Interviewer: The target is the HTH-type transcriptional regulator SarZ from Sphingobacteriaceae: MNSKEQIKQRFPFATIDEVPGFLVWQSSMCWLRIINQALQKQQLTYTQFVVLLVTSWLNHHNEKTYQHHVAKTARIDRMMTSRIMNSLEQKKYIKRVKQSNDARTNQVFVTETGSEALTQAMRINHEMEQDFFKPTTAIGKDFVNYMQTLLPEC

The starting design is a 92-residue minibinder: MREVLEELLEYLERARQAKSKKEFGDLIFNFQEKGVWAAGEMLNAGNNPKEASDMFNELNLLATQLLHFGIPPDEWPIYLDRAEALIRKQMQ

The two are predicted to dock like this:
């Protein structure tokens, strides 16, 4: 077997644009560039927006919202979640209420100001998601469903 | 604008000298926060230079990669060098 045949067997794609891992990597970079640019006036990174959104969702669906619940739901490590919470609290978008000396038990609430900022960011995010992912189309729905099957491996 | 860019360069220099992953992360997070704040202030004041907006957005993306994508420490200088180059180009 010559070198050309060995390469073809190990790389069965016509171009790099057909490699699924490359597509996911580059598409995520493209999406982050688009959504971060769209959120510039809101002075929120996409990650900060996600944490604020998840906190609000948990506030409405749970009796109590703790910081570690937010980290788990957003799939962001605990140290980064703490940095983001500190930033959001400094912006007055959240309030943390100490329950004990254990920070894991701190309750987290989205403030009225945070809710207004979230509403504006959600509108922007919705517009960008409709344009980029087209999630209401058949292909868009299939994409969402397939991506959900990948998350348990993380 | 120049004062913001100089502060961003200072964050990058301190990040190069960080003694731990935690210190590096704190410095890059603060770098990102400063850039995001500055970009928003520029745009909300009605100042819309596309080149500056694009630069701030690229800095945000580089910081996001360093903070969330598991970039190993021996590759950190690649990201820091690119961020510095973007800032210095804007200062010219």
């Amino acid at each position: 077997m010559n070198s050309k045949e060995q390469i073809k067997q190990r790389f069965p794609f016509a171009t790099i644009d057909e490699v699924p891992g490359f597509l996911v990597w580059q598409s995520s970079m493209c999406w982050l560039r688009i959504i971060n640019q769209a959120l510039q006036k809101q002075q929120l990174t996409y990650t900060q927006f996600v944490v604020l959104l998840v906190t609000s969702w948990l506030n409405h669906h749970n009796e109590k919202t703790y910081q570690h619940h937010v980290a788990k739901t957003a799939r962001i490590d605990r140290m980064m979640t703490s940095r983001i919470m500190n930033s959001l609290e400094q912006k007055k978008y959240i309030k943390r209420v100490k329950q004990s000396n254990d920070a894991r038990t701190n309750q987290v609430f989205v403030t009225e100001t945070g809710s207004e900022a979230l509403t504006q960011a959600m509108r922007i995010n919705h517009e960008m998601e409709q344009d980029f992912f087209k999630p209401t189309t058949a292909i868009g729905k299939d994409f969402v469903n397939y991506m959900q099957t990948l998350l348990p491996e993380c | 604008m120049r004062e913001v860019l100089e502060e961003l360069l200072e964050y990058l220099e301190r990040a190069r000298q960080a003694k731990s992953k935690k210190e590096f992360g704190d410095l890059i997070f603060n770098f990102q926060e400063k850039g995001v704040w500055a970009a928003g202030e520029m745009l909300n004041a009605g100042n819309n230079p596309k080149e500056a907006s694009d630069m701030f957005n690229e800095l945000n993306l580089l910081a996001t990669q360093l903070l969330h994508f598991g970039i190993p420490p021996d590759e950190w200088p690649i990201y820091l060098d690119r961020a510095e180059a973007l800032i210095r180009k804007q200062m010219q």

Where do they meet?

Designer: The binder's second and third helices lie across a mostly helical site. Its Phe29 rests against target Met80, Arg83, Ile84 and Ser87, its Leu61 and Phe69 cover target Met29 and Leu32, and its polar side chains reach target Arg33, Gln37, Gln40 and Lys91. These structures and all the outcomes are computed, so real binding may differ.

Interviewer: Taking that binder as the parent, what about aspartate in place of Asn57 and glutamine in place of Glu58?

Designer: Predicted affinity falls sharply. On the third helix, Asn57 hydrogen-bonds to the backbone of target Arg33 and Gln37, while Glu58 pairs with that arginine's charge. Aspartate bonds to target Gln37 and Gln40 but loses the backbone bonds, and neutral glutamine loses the salt bridge. Either loss could matter.

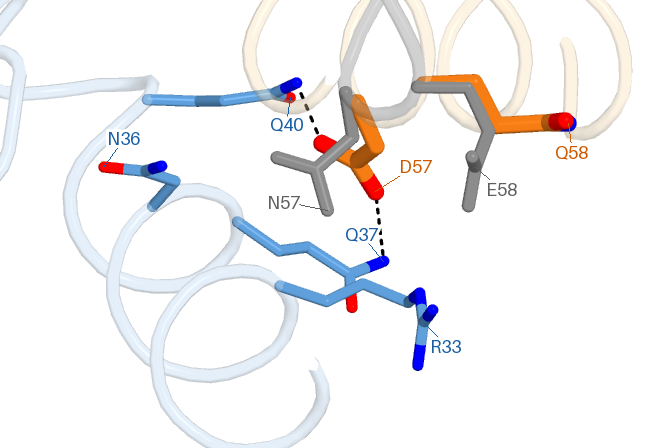
Aspartate in place of Asn57 and glutamine in place of Glu58, with old side chains gray, new ones orange, and target Arg33, Asn36, Gln37 and Gln40 blue. Here and below, any dashes link polar atoms that lie close in one sampled model; the discussion ignores those that don't recur across predictions.

Interviewer: And leucine in place of both Ala39 and Asn57?

Designer: This variant is predicted to bind far more weakly, and its placement is uncertain. Ala39 only grazes target Gln40, so added bulk may crowd it, and a leucine side chain cannot supply Asn57's hydrogen bonds.

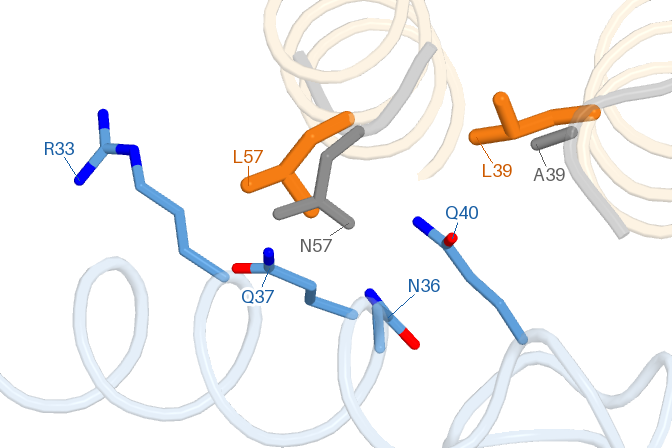
Leucine in place of Ala39 and Asn57, near target Arg33, Gln37 and Gln40.

Interviewer: Tryptophan in place of Phe29, with arginine in place of Glu33?

Designer: The pair is computed to be strongly unfavorable, with no reliable bound arrangement. The parent's Glu33 hydrogen-bonds to target Gln48 and Ser87 and forms a salt bridge with target Lys91. Arginine may repel that lysine, while tryptophan may overfill Phe29's space.

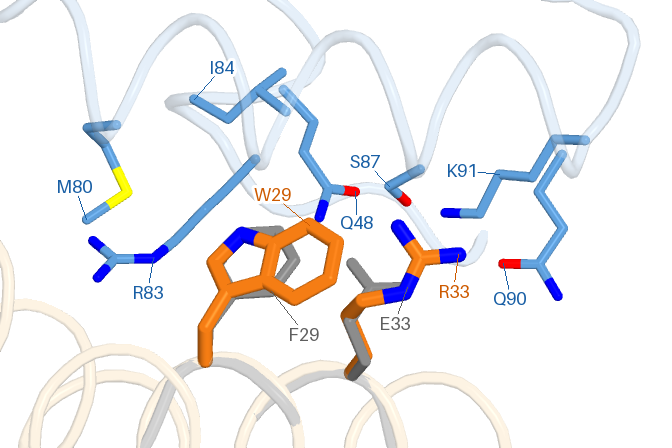
Tryptophan in place of Phe29 and arginine in place of Glu33, overlaid on the parent's pose near target Met80 and Lys91.

Interviewer: Histidine in place of Lys34 and leucine in place of His68?

Designer: Predicted affinity rises, and this becomes the parent. Neither residue at binder position 34 contacts the target steadily. His68 touches target Thr47 and Met80; leucine keeps the methionine, plausibly a better nonpolar match. Binder Leu61 also gains contact with target Met29. Neither substitution can be credited alone.

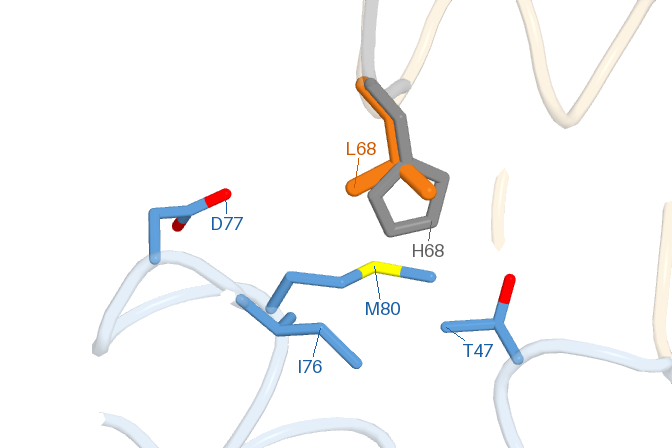
Leucine in place of His68, near target Thr47 and Met80.

Interviewer: Serine in place of Glu33 and threonine in place of Leu68?

Designer: Predicted affinity drops steeply, leaving the pose unresolved. Short, neutral serine cannot keep the salt bridge to target Lys91, and threonine offers target Met80 less nonpolar surface, so both may contribute.

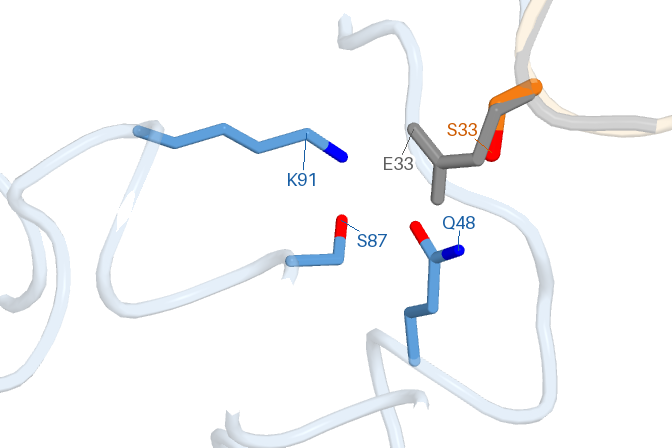
Serine in place of Glu33, overlaid on the parent's pose near target Gln48, Ser87 and Lys91.

Interviewer: What about aspartate in place of Glu33 and arginine in place of Gln65?

Designer: Predicted affinity is essentially unchanged, so the parent stays. Aspartate preserves the bonds to target Gln48, Ser87 and Lys91, suggesting that the acidic group matters more than its reach. Arginine rests against target Met29, as Gln65 does.

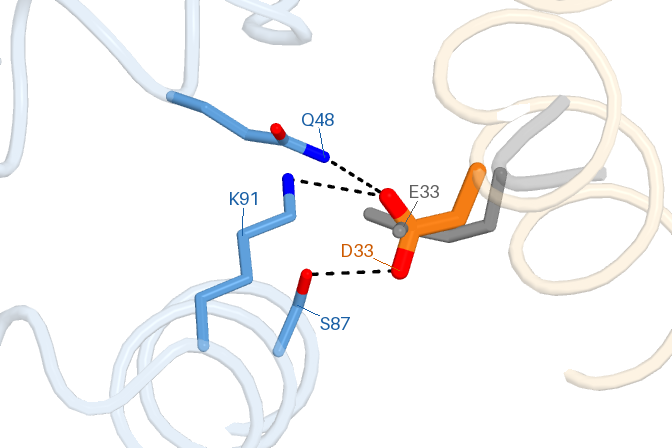
Aspartate in place of Glu33, near target Gln48, Ser87 and Lys91.

Interviewer: Alanine in place of Asn60 and phenylalanine in place of Leu61?

Designer: Much weaker binding is predicted, without a dependable pose. Asn60 only brushes target Asn36 and Thr45, whereas Leu61 sits against target Met29 and Leu32, where a rigid ring may not fit.

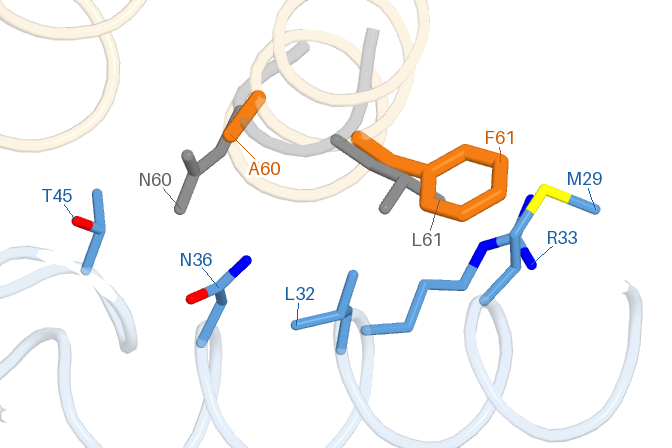
Alanine in place of Asn60 and phenylalanine in place of Leu61, near target Met29, Leu32 and Asn36.

Interviewer: Isoleucine in place of Leu61 and tyrosine in place of Phe69?

Designer: These are computed to be highly unfavorable, and the binder's position is unclear. Both original residues touch target Met29, Phe69 from a loop. Different branching or an added hydroxyl could disturb that nonpolar fit.

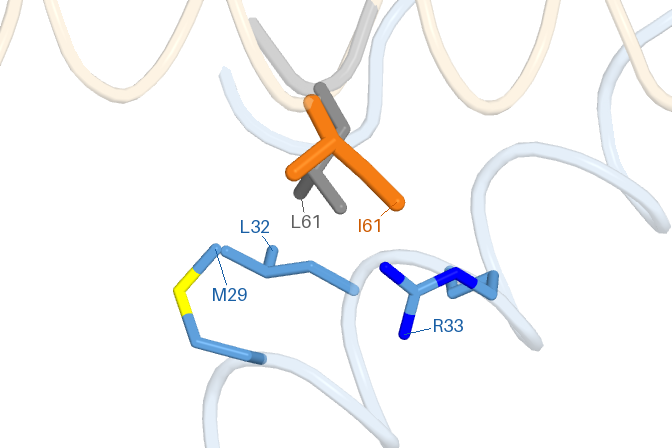
Isoleucine in place of Leu61, overlaid on the parent's pose near target Met29 and Leu32.

Interviewer: Threonine in place of Val36, with arginine in place of Ser53?

Designer: Predicted affinity falls a long way, and no clear complex emerges. Threonine adds polarity where Val36 meets target Gln43 and Leu44. Arginine may be too large where Ser53 hydrogen-bonds to target Gln37 and Gln40.

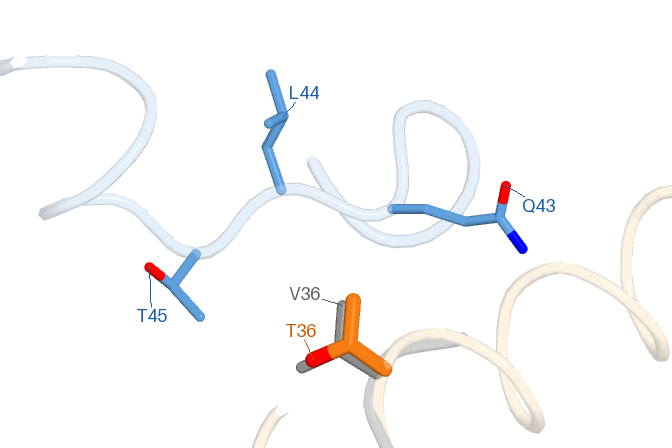
Threonine in place of Val36, overlaid on the parent's pose near target Gln43 and Leu44.

Interviewer: Leucine in place of Trp37 and glutamine in place of Asn57?

Designer: The variant is predicted to bind much more weakly. Binder Trp37 lies against target Gln43, but leucine meets target Met80 instead, suggesting that the binder shifts. Glutamine keeps none of Asn57's steady contacts, and the salt bridge to target Lys91 disappears.

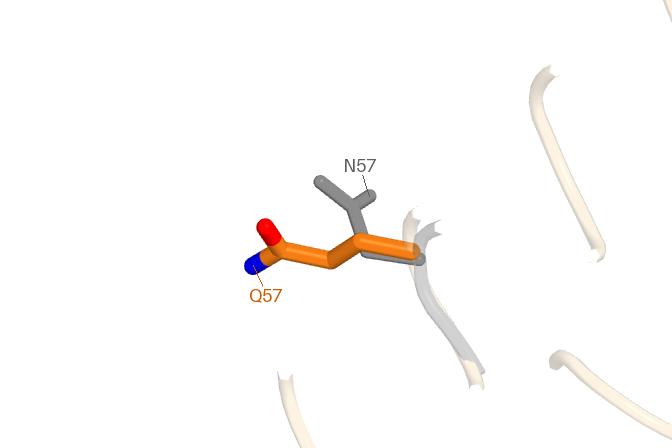
Glutamine in place of Asn57, with the parent overlaid on the new pose and no target residue close enough to draw.

Interviewer: Alanine in place of Gly40 and methionine in place of Leu43?

Designer: Together they are computed to be very unfavorable, with uncertain placement. Binder Gly40 skims target Gln40 and Gln43, perhaps leaving no room for a methyl group. Flexible methionine may also fit target Gln40 and Lys41 less well than leucine does.

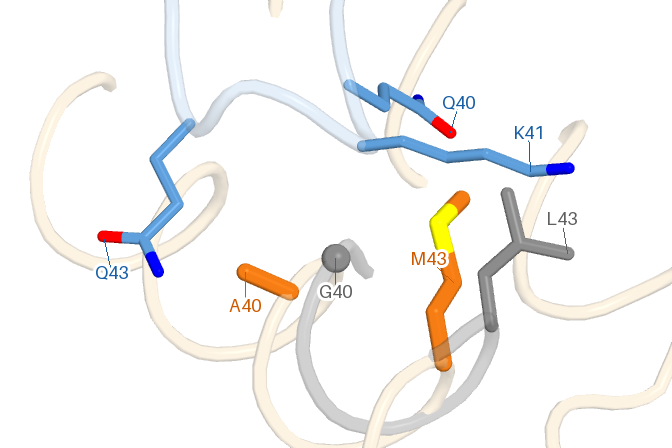
Alanine in place of Gly40 and methionine in place of Leu43, near target Gln40, Lys41 and Gln43.

Interviewer: Aspartate in place of Asn44 and tyrosine in place of Ser53?

Designer: Predicted affinity falls greatly, and the pose is unreliable. Asn44 hydrogen-bonds to the backbone of target Lys41, probably through a donor group that aspartate lacks. Tyrosine, like arginine, may crowd Ser53's spot.

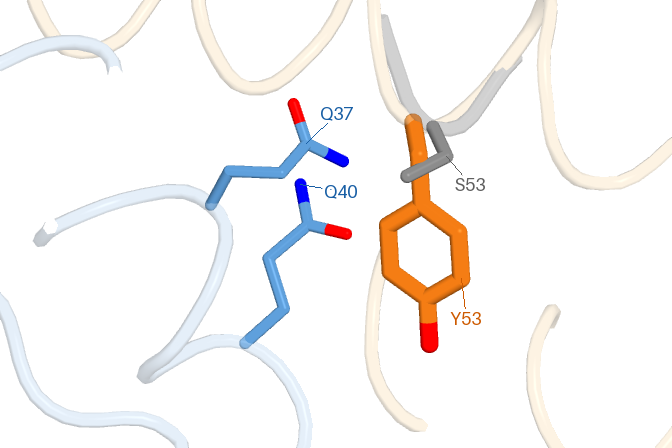
Tyrosine in place of Ser53, overlaid on the parent's pose near target Gln37 and Gln40.

Interviewer: Serine in place of Asn60 and arginine in place of Leu67?

Designer: Binding is predicted to be far weaker, with no settled arrangement. Leu67 touches target Met80, a likely poor partner for a charge, though losing Asn60's light contacts may also count.

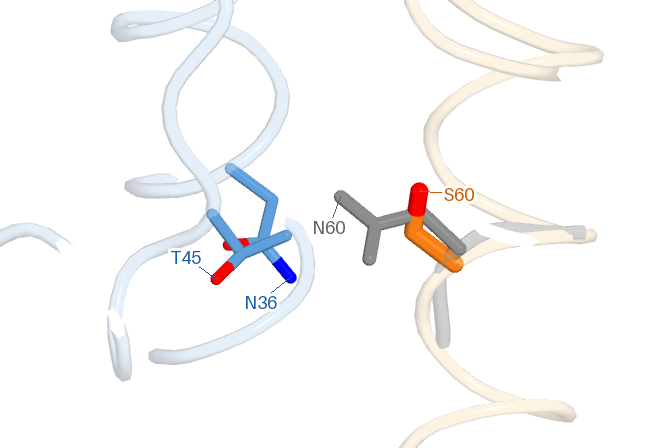
Serine in place of Asn60, overlaid on the parent's pose near target Asn36 and Thr45.

Interviewer: Histidine in place of Asn60 and leucine in place of Phe69?

Designer: This is computed to be strongly unfavorable, and the pose is doubtful. Leucine may cover target Met29 less fully than the ring. Every variant replacing Asn60 fares badly, which its faint contacts don't explain, but each carries another substitution.

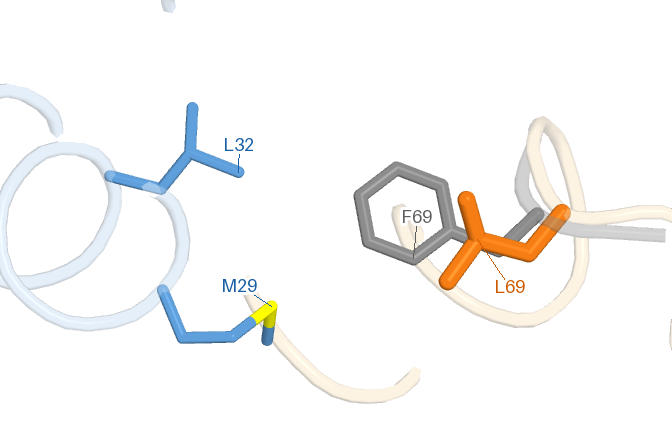
Leucine in place of Phe69, overlaid on the parent's pose near target Met29 and Leu32.

Interviewer: Arginine in place of Leu43 and threonine in place of Glu58?

Designer: Predicted affinity falls sharply, without a trustworthy pose. Arginine would bring positive charge beside target Lys41, and threonine cannot keep Glu58's salt bridge to target Arg33.

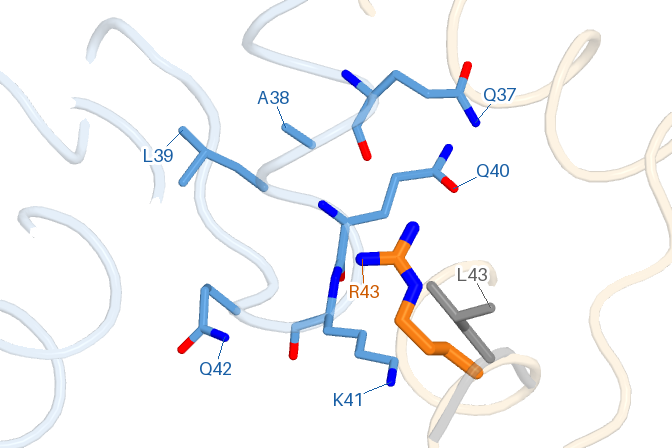
Arginine in place of Leu43, overlaid on the parent's pose near target Gln40 and Lys41.

Interviewer: Aspartate in place of both Glu41 and Pro49?

Designer: This variant is predicted to bind more tightly and becomes the parent. Binder position 41 keeps its hydrogen bond to target Gln43, and loop position 49 still has no steady partner. Binder Asp54 gains a bond to target Gln37 as Asn57 loses one, and binder Leu61 reaches target Arg33. These contacts don't clearly explain the gain.

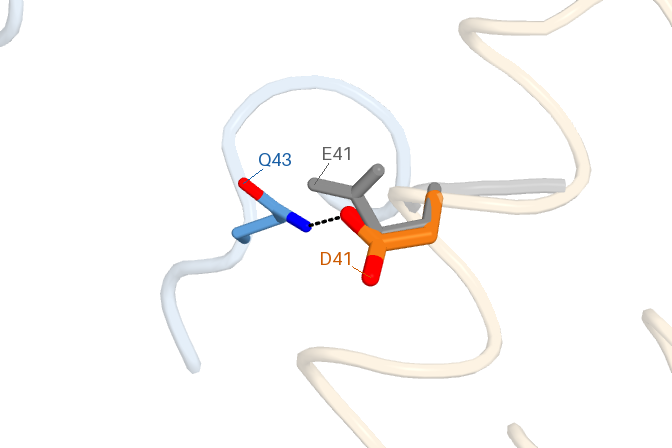
Aspartate in place of Glu41, near target Gln43.

Interviewer: Which design is best overall?

Designer: That one, carrying His34, Asp41, Asp49 and Leu68, is predicted to bind far more tightly than the start, with a confidently modelled interface: MREVLEELLEYLERARQAKSKKEFGDLIFNFQEHGVWAAGDMLNAGNNDKEASDMFNELNLLATQLLLFGIPPDEWPIYLDRAEALIRKQMQ

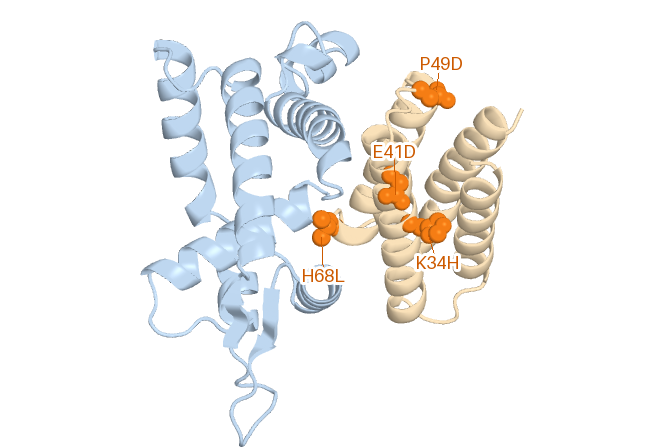
The final complex, with the target pale blue, the binder pale orange and side chains that differ from the start as orange spheres.

Interviewer: What does this target want from a binder?

Designer: Substitutions come in pairs here, so individual preferences are inferences. The predictions favor nonpolar side chains on two patches: binder Phe29, Leu67 and Leu68 around target Met80, and binder Leu61 and Phe69 against target Met29 and Leu32. Binder Val36, Trp37 and Leu43 add packing along the target's stretch from Gln40 to Leu44.

On the binder's polar side, they favor either acid at position 33 facing target Lys91, Glu58 facing target Arg33, and asparagines at 44 and 57 bonding to the target's backbone. They disfavor removing those acids or amides, enlarging binder Gly40 or Ser53, and reshaping or charging most of the nonpolar contacts.